Engineer: The target is a polymerase beta nucleotidyltransferase domain-containing protein from Candidatus Aquicultor secundus, possibly just one domain of it: MVLVREPIKQEITKVCRKYRVEFLALFGSRAAGEARKESDIDLAAFFSRRTSPREELDFFYELVRLFGTDRLDLIVLDRANPLLLKEVALYGVPLFERRKESFDEFIILAIAKYQDTRKNRRFEKELTEEFLEEKKREAV

The starting binder is a nanobody, numbered sequentially rather than by an antibody scheme: QVQLQESGGGLVQPGGSLRLSCAASGSIFGMMGMGWYRQPPGKQREWVATILNTGSTYYADSVKGRFAISRDNAKNTVYLQMNDLKPEDTAVYYCNAEFILRESWGQGTQVTVSS

Predicted structure:
């Protein structure tokens, strides 16, 4: 579901490299308790190195300028809770990856961190069914 | 919803110049950039130039050095200055506004380069 053209991709790449971002992803809000944020642009970033709050804030403002709206949420995945990591892993679409494998490696780690007990079996089934439905939509 | 209106097209001799304008009205929140595409007679629509919210400009190789894109934020208007025009530049020129999840198009303005 990437809808941006090459000039925008190049500009996203320039900003992400400036702030040493490992990947930037766009995702829809499917997280429990946060579904009411569907109208906002939800972005998630994983940094290739340790960042300061000032660097993260500067990056956020660059994204606000680029995307033309302050209705933008930026999740810093380096410090996000396991539920958010899983939501980005399942529903995220990379806009930028520093390496070809960046997002795939994150998916593996995020799902492993969330997956733990039999109590989550129902929840895992629901997410698996959503993943399969998304793959059907991508084939269209 | 954003509405785009192109103007400034016309007939010009080879080597001449034209300036295209595209005025955007309506909702511009979430607009990441504006640009120009063109459709030569009998051919596919092709990208010409883009200006992004950051001020960065991008050009197709075929127009680099001859065309310049700019924006007047107070008027929500993007311009395409076309210099050293060639017969190959003959086309309908379309303004485009790009958002993360969608894009909008103008109706087009004809540019004809002929002696």
């Amino acid at each position: 579901m990437v809808l941006v053209r090459e000039p925008i991709k190049q500009e996203i790449t320039k900003v992400c490299r400036k702030y040493r971002v490992e990947f930037l992803a766009l995702f829809g809000s499917r997280a429990a308790g946060e579904a009411r944020k569907e109208s906002d642009i939800d972005l998630a970033a994983f940094f290739s190195r340790r960042t300061s709050p000032r660097e993260e804030l500067d990056f956020f403002y660059e994204l606000v300028r680029l995307f033309g709206t302050d209705r933008l949420d930026l999740i810093v995945l380096d410090r996000a809770n396991p539920l958010l990591l899983k939501e980005v892993a399942l529903y995220g679409v990379p806009l930028f990856e520093r390496r070809k494998e960046s997002f795939d490696e994150f998916i593996i780690l995020a799902i492993a961190k969330y997956q733990d007990t039999r109590k989550n079996r129902r929840f895992e089934k629901e997410l698996t069914e959503e993943f399969l439905e998304e793959k059907k939509r991508e084939a269209v | 919803q954003v509405q785009l209106q192109e103007s400034g097209g016309g007939l010009v001799q080879p080597g001449g110049s034209l300036r295209l304008s595209c005025a955007a009205s309506g909702s511009i929140f979430g607009m990441m950039g504006m640009g120009w595409y063109r459709q030569p007679p009998g051919k596919q629509r092709e990208w010409v130039a883009t200006i992004l919210n950051t001020g960065s400009t991008y050009y197709a190789d075929s127009v680099k050095g001859r065309f310049a894109i700019s924006r007047d934020n107070a008027k929500n208007t993007v311009y395409l200055q076309m210099n050293d025009l060639k017969p190959e530049d003959t086309a309908v020129y379309y303004c485009n506004a790009e958002f993360i999840l969608r894009e909008s198009w103008g109706q087009g303005t004809q540019v004809t380069v002929s002696s």

Where do they meet?

Analyst: The target offers two helical stretches, one carrying P7, I8, Q10, E11 and K14, the other R65, L66 and F67, with R5 and G68 in adjoining loops. The nanobody uses all three CDR loops and some framework. Every structure and outcome here is computed, with no experiment to confirm it.

Engineer: What happens with S56R and E103P in the binder?

Analyst: S56 in CDR2 hydrogen-bonds to target E11 and K14, and E103 in CDR3 forms a salt bridge with target R5. Predicted binding is far weaker, with no reliable pose. Arginine may crowd K14, and proline cannot keep the salt bridge, so either could be responsible.

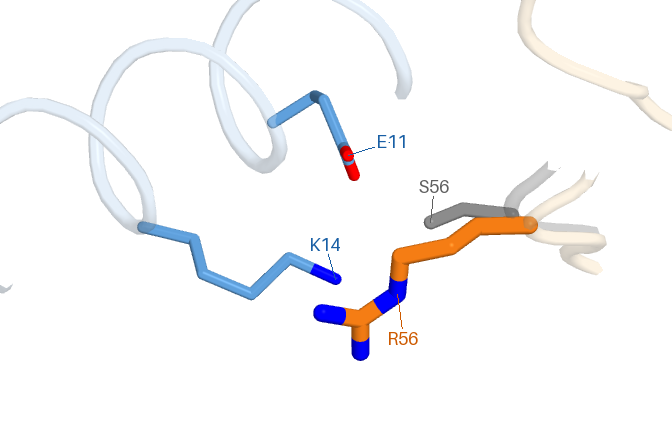
S56R overlaid on the earlier pose near target E11 and K14, with the old side chain gray, the new one orange and target residues blue. Each close-up shows one of several predicted models, with close polar atoms joined by dashes; the text counts only contacts that most of the models share.

Engineer: How about Y58T with I100V?

Analyst: Y58 in CDR2 rests on target P7 and Q10 and hydrogen-bonds to E11, while I100 in CDR3 lies against target F67. The pair is predicted to be very damaging, leaving the placement uncertain. Both side chains shrink and may fall short of their partners.

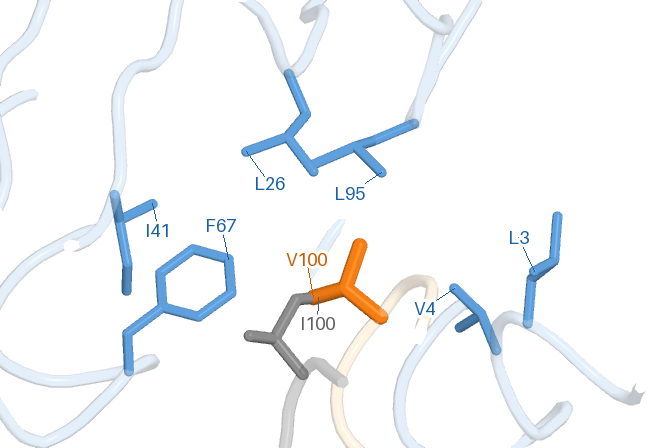
I100V with target V4, L26, I41 and F67.

Engineer: And S56R with I100L?

Analyst: These replace the serine bonded to target E11 and K14 and the isoleucine on F67. The mutant is predicted to bind far more weakly and has no dependable pose. Suspicion falls on S56R, shared with the first mutant, though it is not isolated.

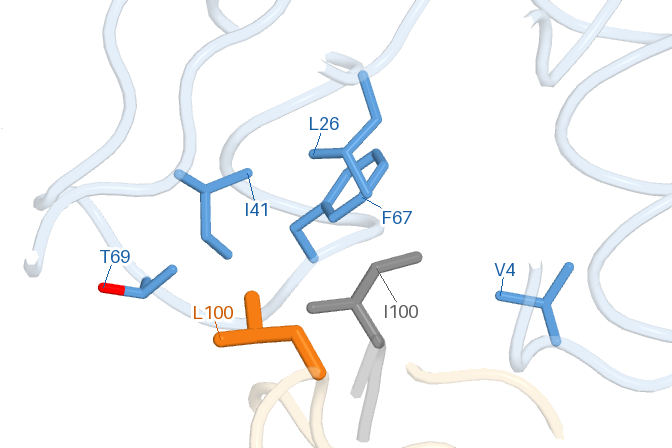
I100L overlaid on the earlier pose near target L26, I41 and F67.

Engineer: What do G30L and R102I do?

Analyst: G30 in CDR1 makes a backbone-to-backbone hydrogen bond with target G68, and R102 in CDR3 has no consistent partner. Predicted binding is much weaker, and the model cannot settle on a complex. Leucine might obstruct that close backbone approach, but R102I could contribute too.

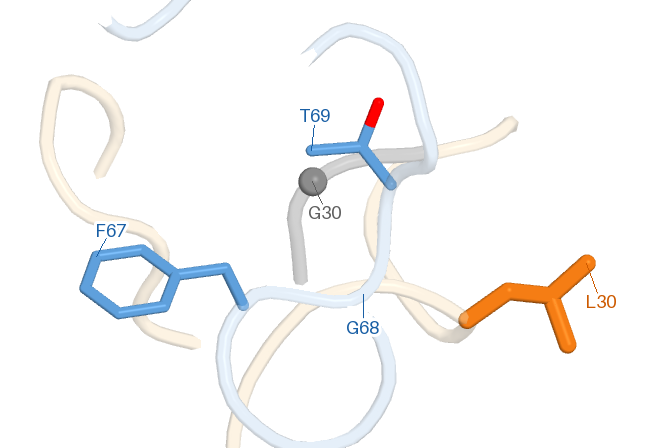
G30L overlaid on the earlier pose near target F67, G68 and T69.

Engineer: Suppose the only swap is Y58F.

Analyst: The tyrosine's ring covers target P7 and Q10, and it hydrogen-bonds to E11. This swap is predicted to be severely damaging, with no trustworthy pose. Phenylalanine lacks only the hydroxyl, so the bond to E11 probably matters greatly. Threonine's hydroxyl presumably cannot reach that far.

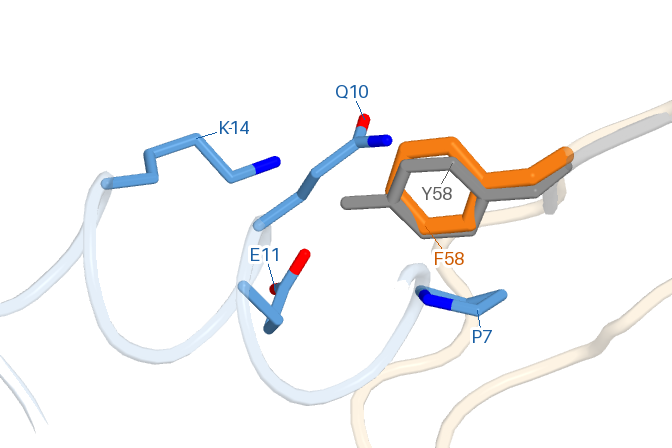
Y58F overlaid on the earlier pose near target P7, Q10 and E11.

Engineer: And G30S by itself?

Analyst: Again this is the glycine whose backbone pairs with target G68. The mutant is predicted to bind much more weakly, and its position is unresolved. With both serine and leucine, the likely problem is a lack of room, or a backbone shape that glycine adopts most easily.

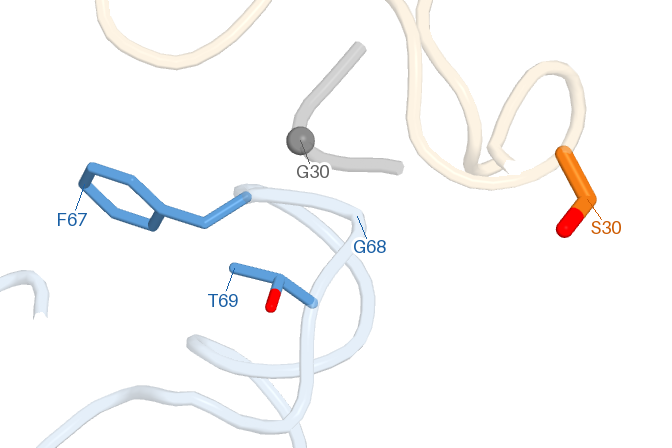
G30S overlaid on the earlier pose near target F67, G68 and T69.

Engineer: What about F99Y and L101F?

Analyst: Both are in CDR3, where F99 has no lasting target contact and L101 just grazes target L26. Predicted binding is stronger, making this mutant the current lead. Y99 brushes target I8, and F101 sits against V2 and L26. The larger ring plausibly covers more hydrophobic surface, although the two swaps cannot be credited separately.

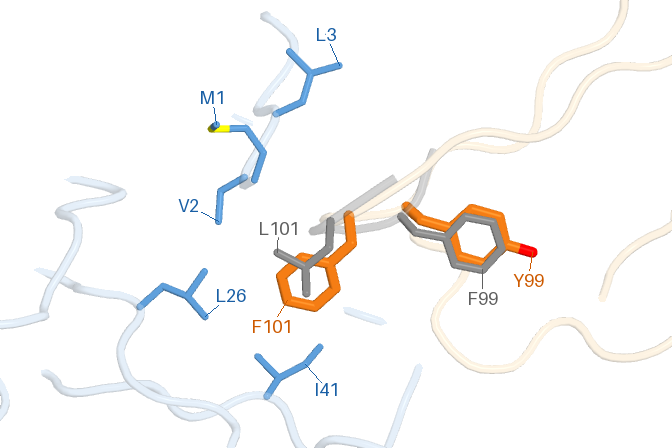
L101F and F99Y with target V2, L3 and L26.

Engineer: On that lead, how do M31R and Y58F fare?

Analyst: M31 in CDR1 lightly touches target F67 and G68, and Y58 supplies its hydrogen bond to E11. Together the swaps are predicted to be highly damaging, and no clear pose emerges. Losing the hydroxyl could explain it all, so we learn little about M31R.

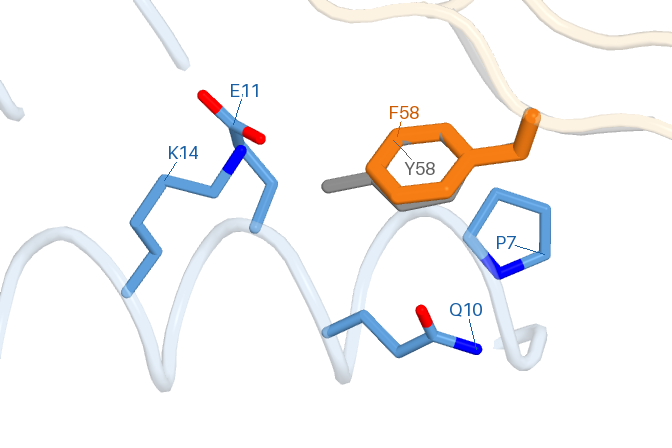
Y58F overlaid on the earlier pose near target P7, Q10 and E11.

Engineer: What does M32K do?

Analyst: M32 in CDR1 nestles among target I8, L66 and F67. With lysine, predicted binding is far weaker and the docking unreliable. Lysine is similarly long and flexible, but burying its charge among hydrophobic residues is probably costly.

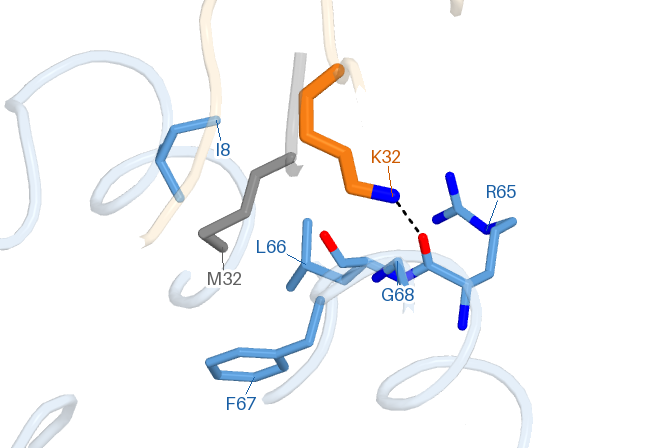
M32K with target I8, L66 and F67.

Engineer: Take I100L with R102S.

Analyst: I100 leans on target F67, while R102 has no stable contact. This mutant is predicted to bind more tightly and becomes the current lead, keeping Y99 and F101. L100 still meets F67, the backbone of S102 hydrogen-bonds to target R5, and binder E98 loses its contact with target I8. Removing a positive charge near R5 may help, though neither swap is isolated. Leucine evidently fits here, which further implicates S56R in the earlier pairing.

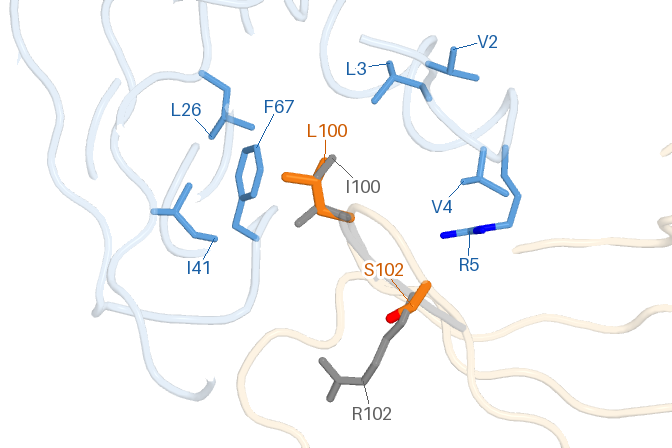
I100L and R102S with target R5, L26 and F67.

Engineer: How about T54D and S102Y?

Analyst: T54 in CDR2 contacts target E11 and L66 and hydrogen-bonds to E11 and, through its backbone, R65. S102 has its backbone bond to target R5. Predicted binding is much weaker, without a credible pose. Aspartate may repel E11, or tyrosine may be too bulky for the CDR3 loop.

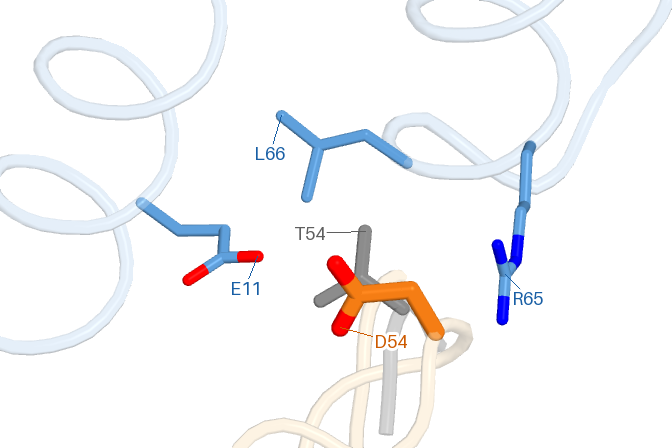
T54D overlaid on the earlier pose near target E11, R65 and L66.

Engineer: Does I28V change anything?

Analyst: I28 in CDR1 only skims target G68. Valine is predicted to be tolerated, with essentially no change, so the current lead keeps isoleucine. V28 skims G68 too, suggesting that the missing methyl group adds little.

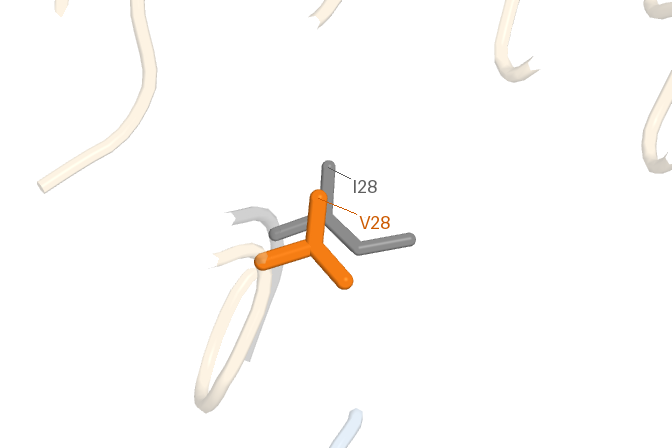
I28V, with no target residue close enough to be drawn.

Engineer: And T54R?

Analyst: That replaces the threonine sitting among target E11, R65 and L66. The mutant is predicted to bind far more weakly, with no well-defined placement. Since both charges now appear in much weaker predictions, the spot probably suits a small, neutral hydrogen-bonding side chain.

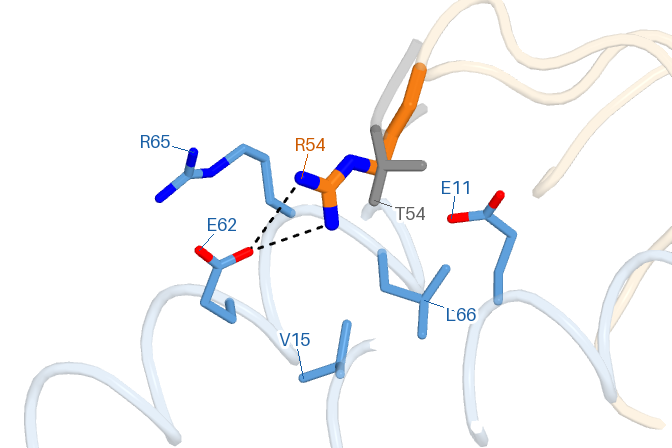
T54R with target E11, E62, R65 and L66.

Engineer: What about I28L?

Analyst: The isoleucine has only its faint contact with target G68. Leucine is predicted to be very damaging, and the pose becomes uncertain. The contacts do not explain this. Isoleucine and valine both branch at the beta carbon, which might help shape CDR1.

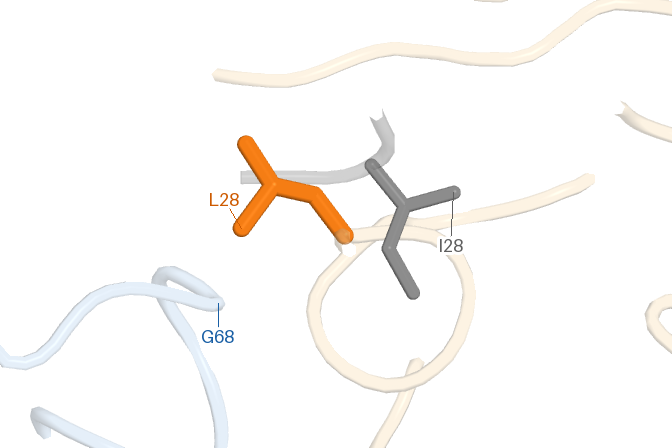
I28L overlaid on the earlier pose near target G68.

Engineer: What comes of L52F?

Analyst: L52 in CDR2 lies against target I8 and E11. The swap is predicted to be advantageous and joins the current lead. F52 keeps those contacts and adds target P7 and L66, so the ring probably fills the space between the helices better. Other binder residues adjust: Y58 shifts its packing from P7 to E11, T54 stops packing against E11, and E98 stops packing against R5.

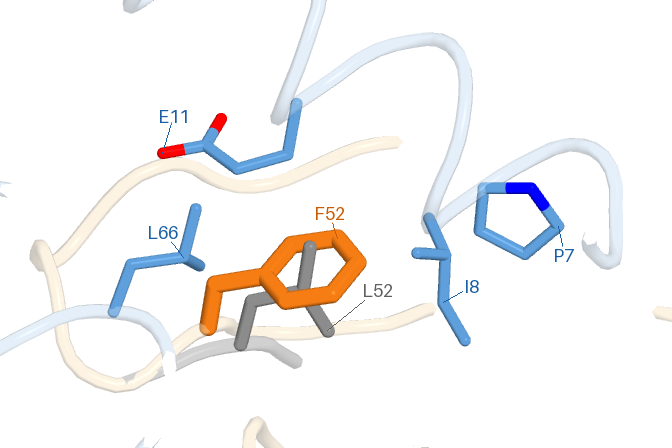
L52F with target P7, I8, E11 and L66.

Engineer: How do S56I and L100R do?

Analyst: S56 bonds to target E11 and K14, and L100 rests on F67. Predicted binding is far weaker, with no convincing complex. Either swap could account for it, since isoleucine removes a hydroxyl and arginine brings charge to a hydrophobic patch.

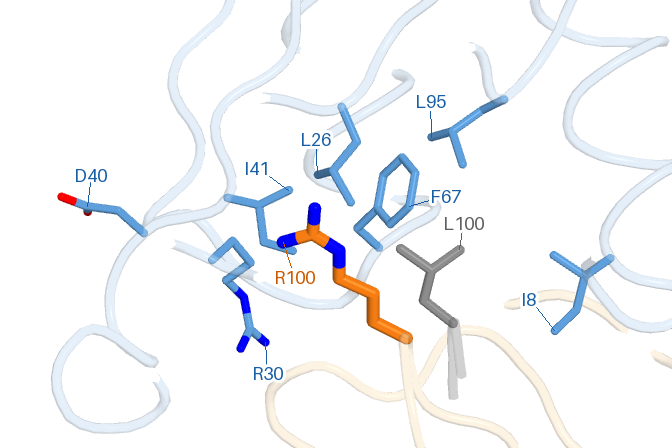
L100R overlaid on the earlier pose near target L26, I41 and F67.

Engineer: And N53G with F101I?

Analyst: N53 in CDR2 hydrogen-bonds to the backbone of target R65 and L66, and F101 covers target V2 and L26. This mutant is predicted to bind more weakly, so the current lead stands. G53 merely brushes R65 and I101 grazes V2 and R5, although binder T54 gains packing against E11 and R65. The lost hydrogen bonds and the lost ring may both contribute.

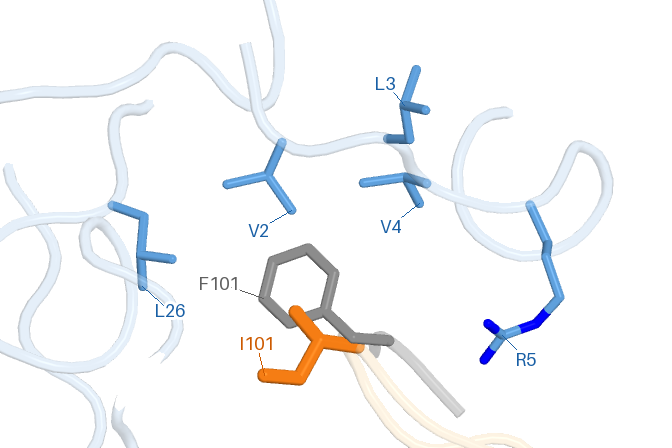
F101I with target V2, R5 and L26.

Engineer: What about F52P?

Analyst: F52 spans target P7, I8, E11 and L66. Proline is predicted to be severely damaging, leaving no reliable pose. It likely fills less space than either leucine or phenylalanine, and may distort the CDR2 backbone.

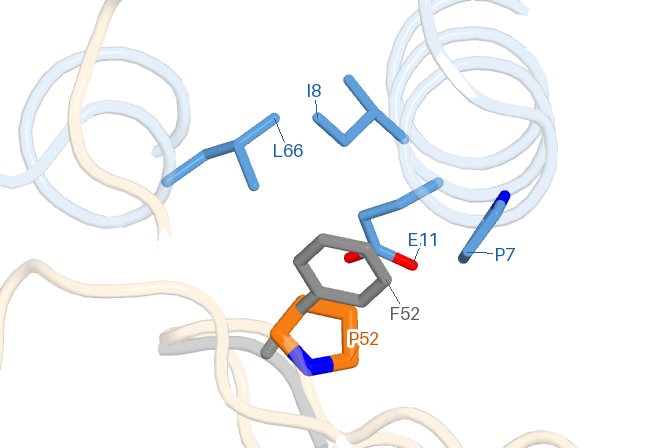
F52P overlaid on the earlier pose near target P7, I8, E11 and L66.

Engineer: Which design comes out best overall?

Analyst: The one carrying L52F, F99Y, I100L, L101F and R102S. It has a confidently modelled interface and is predicted to bind far more tightly than the start: QVQLQESGGGLVQPGGSLRLSCAASGSIFGMMGMGWYRQPPGKQREWVATIFNTGSTYYADSVKGRFAISRDNAKNTVYLQMNDLKPEDTAVYYCNAEYLFSESWGQGTQVTVSS

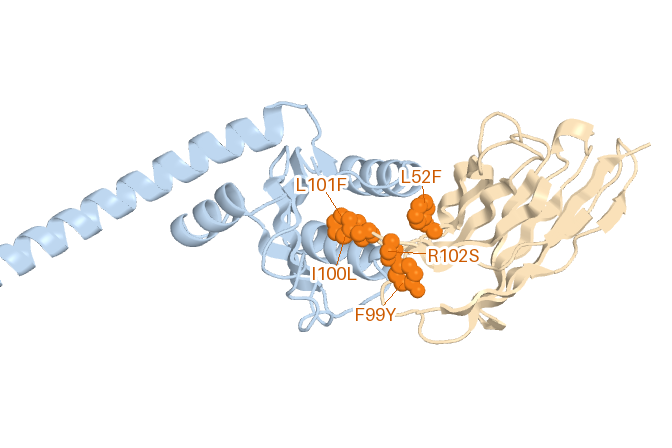
The whole final complex, with the target pale blue, the binder pale orange and the changed side chains as orange spheres.

Engineer: So what does this target want from a binder?

Analyst: The predictions favor hydrophobic coverage surrounded by well-placed hydrogen bonds. Binder M32 and F52 cover the patch around target I8 and L66, L100 meets F67, and F101 reaches V2 and L26. Target E11 is best served by the hydroxyls of binder T54, S56 and Y58, while N53 holds the backbone of R65 and L66, and G30 pairs with G68. Target R5 takes salt bridges from binder E98 and E103 and backbone bonds from Y99 and S102.

In the binder, the predictions argue against a side chain at 30, lysine at 32, proline at 52, arginine at 54, losing the hydroxyl at 58, and leucine at 28, where isoleucine or valine serves. Bulky residues at 56, aspartate at 54 and arginine at 100 also look unfavorable, though that evidence comes only from paired swaps.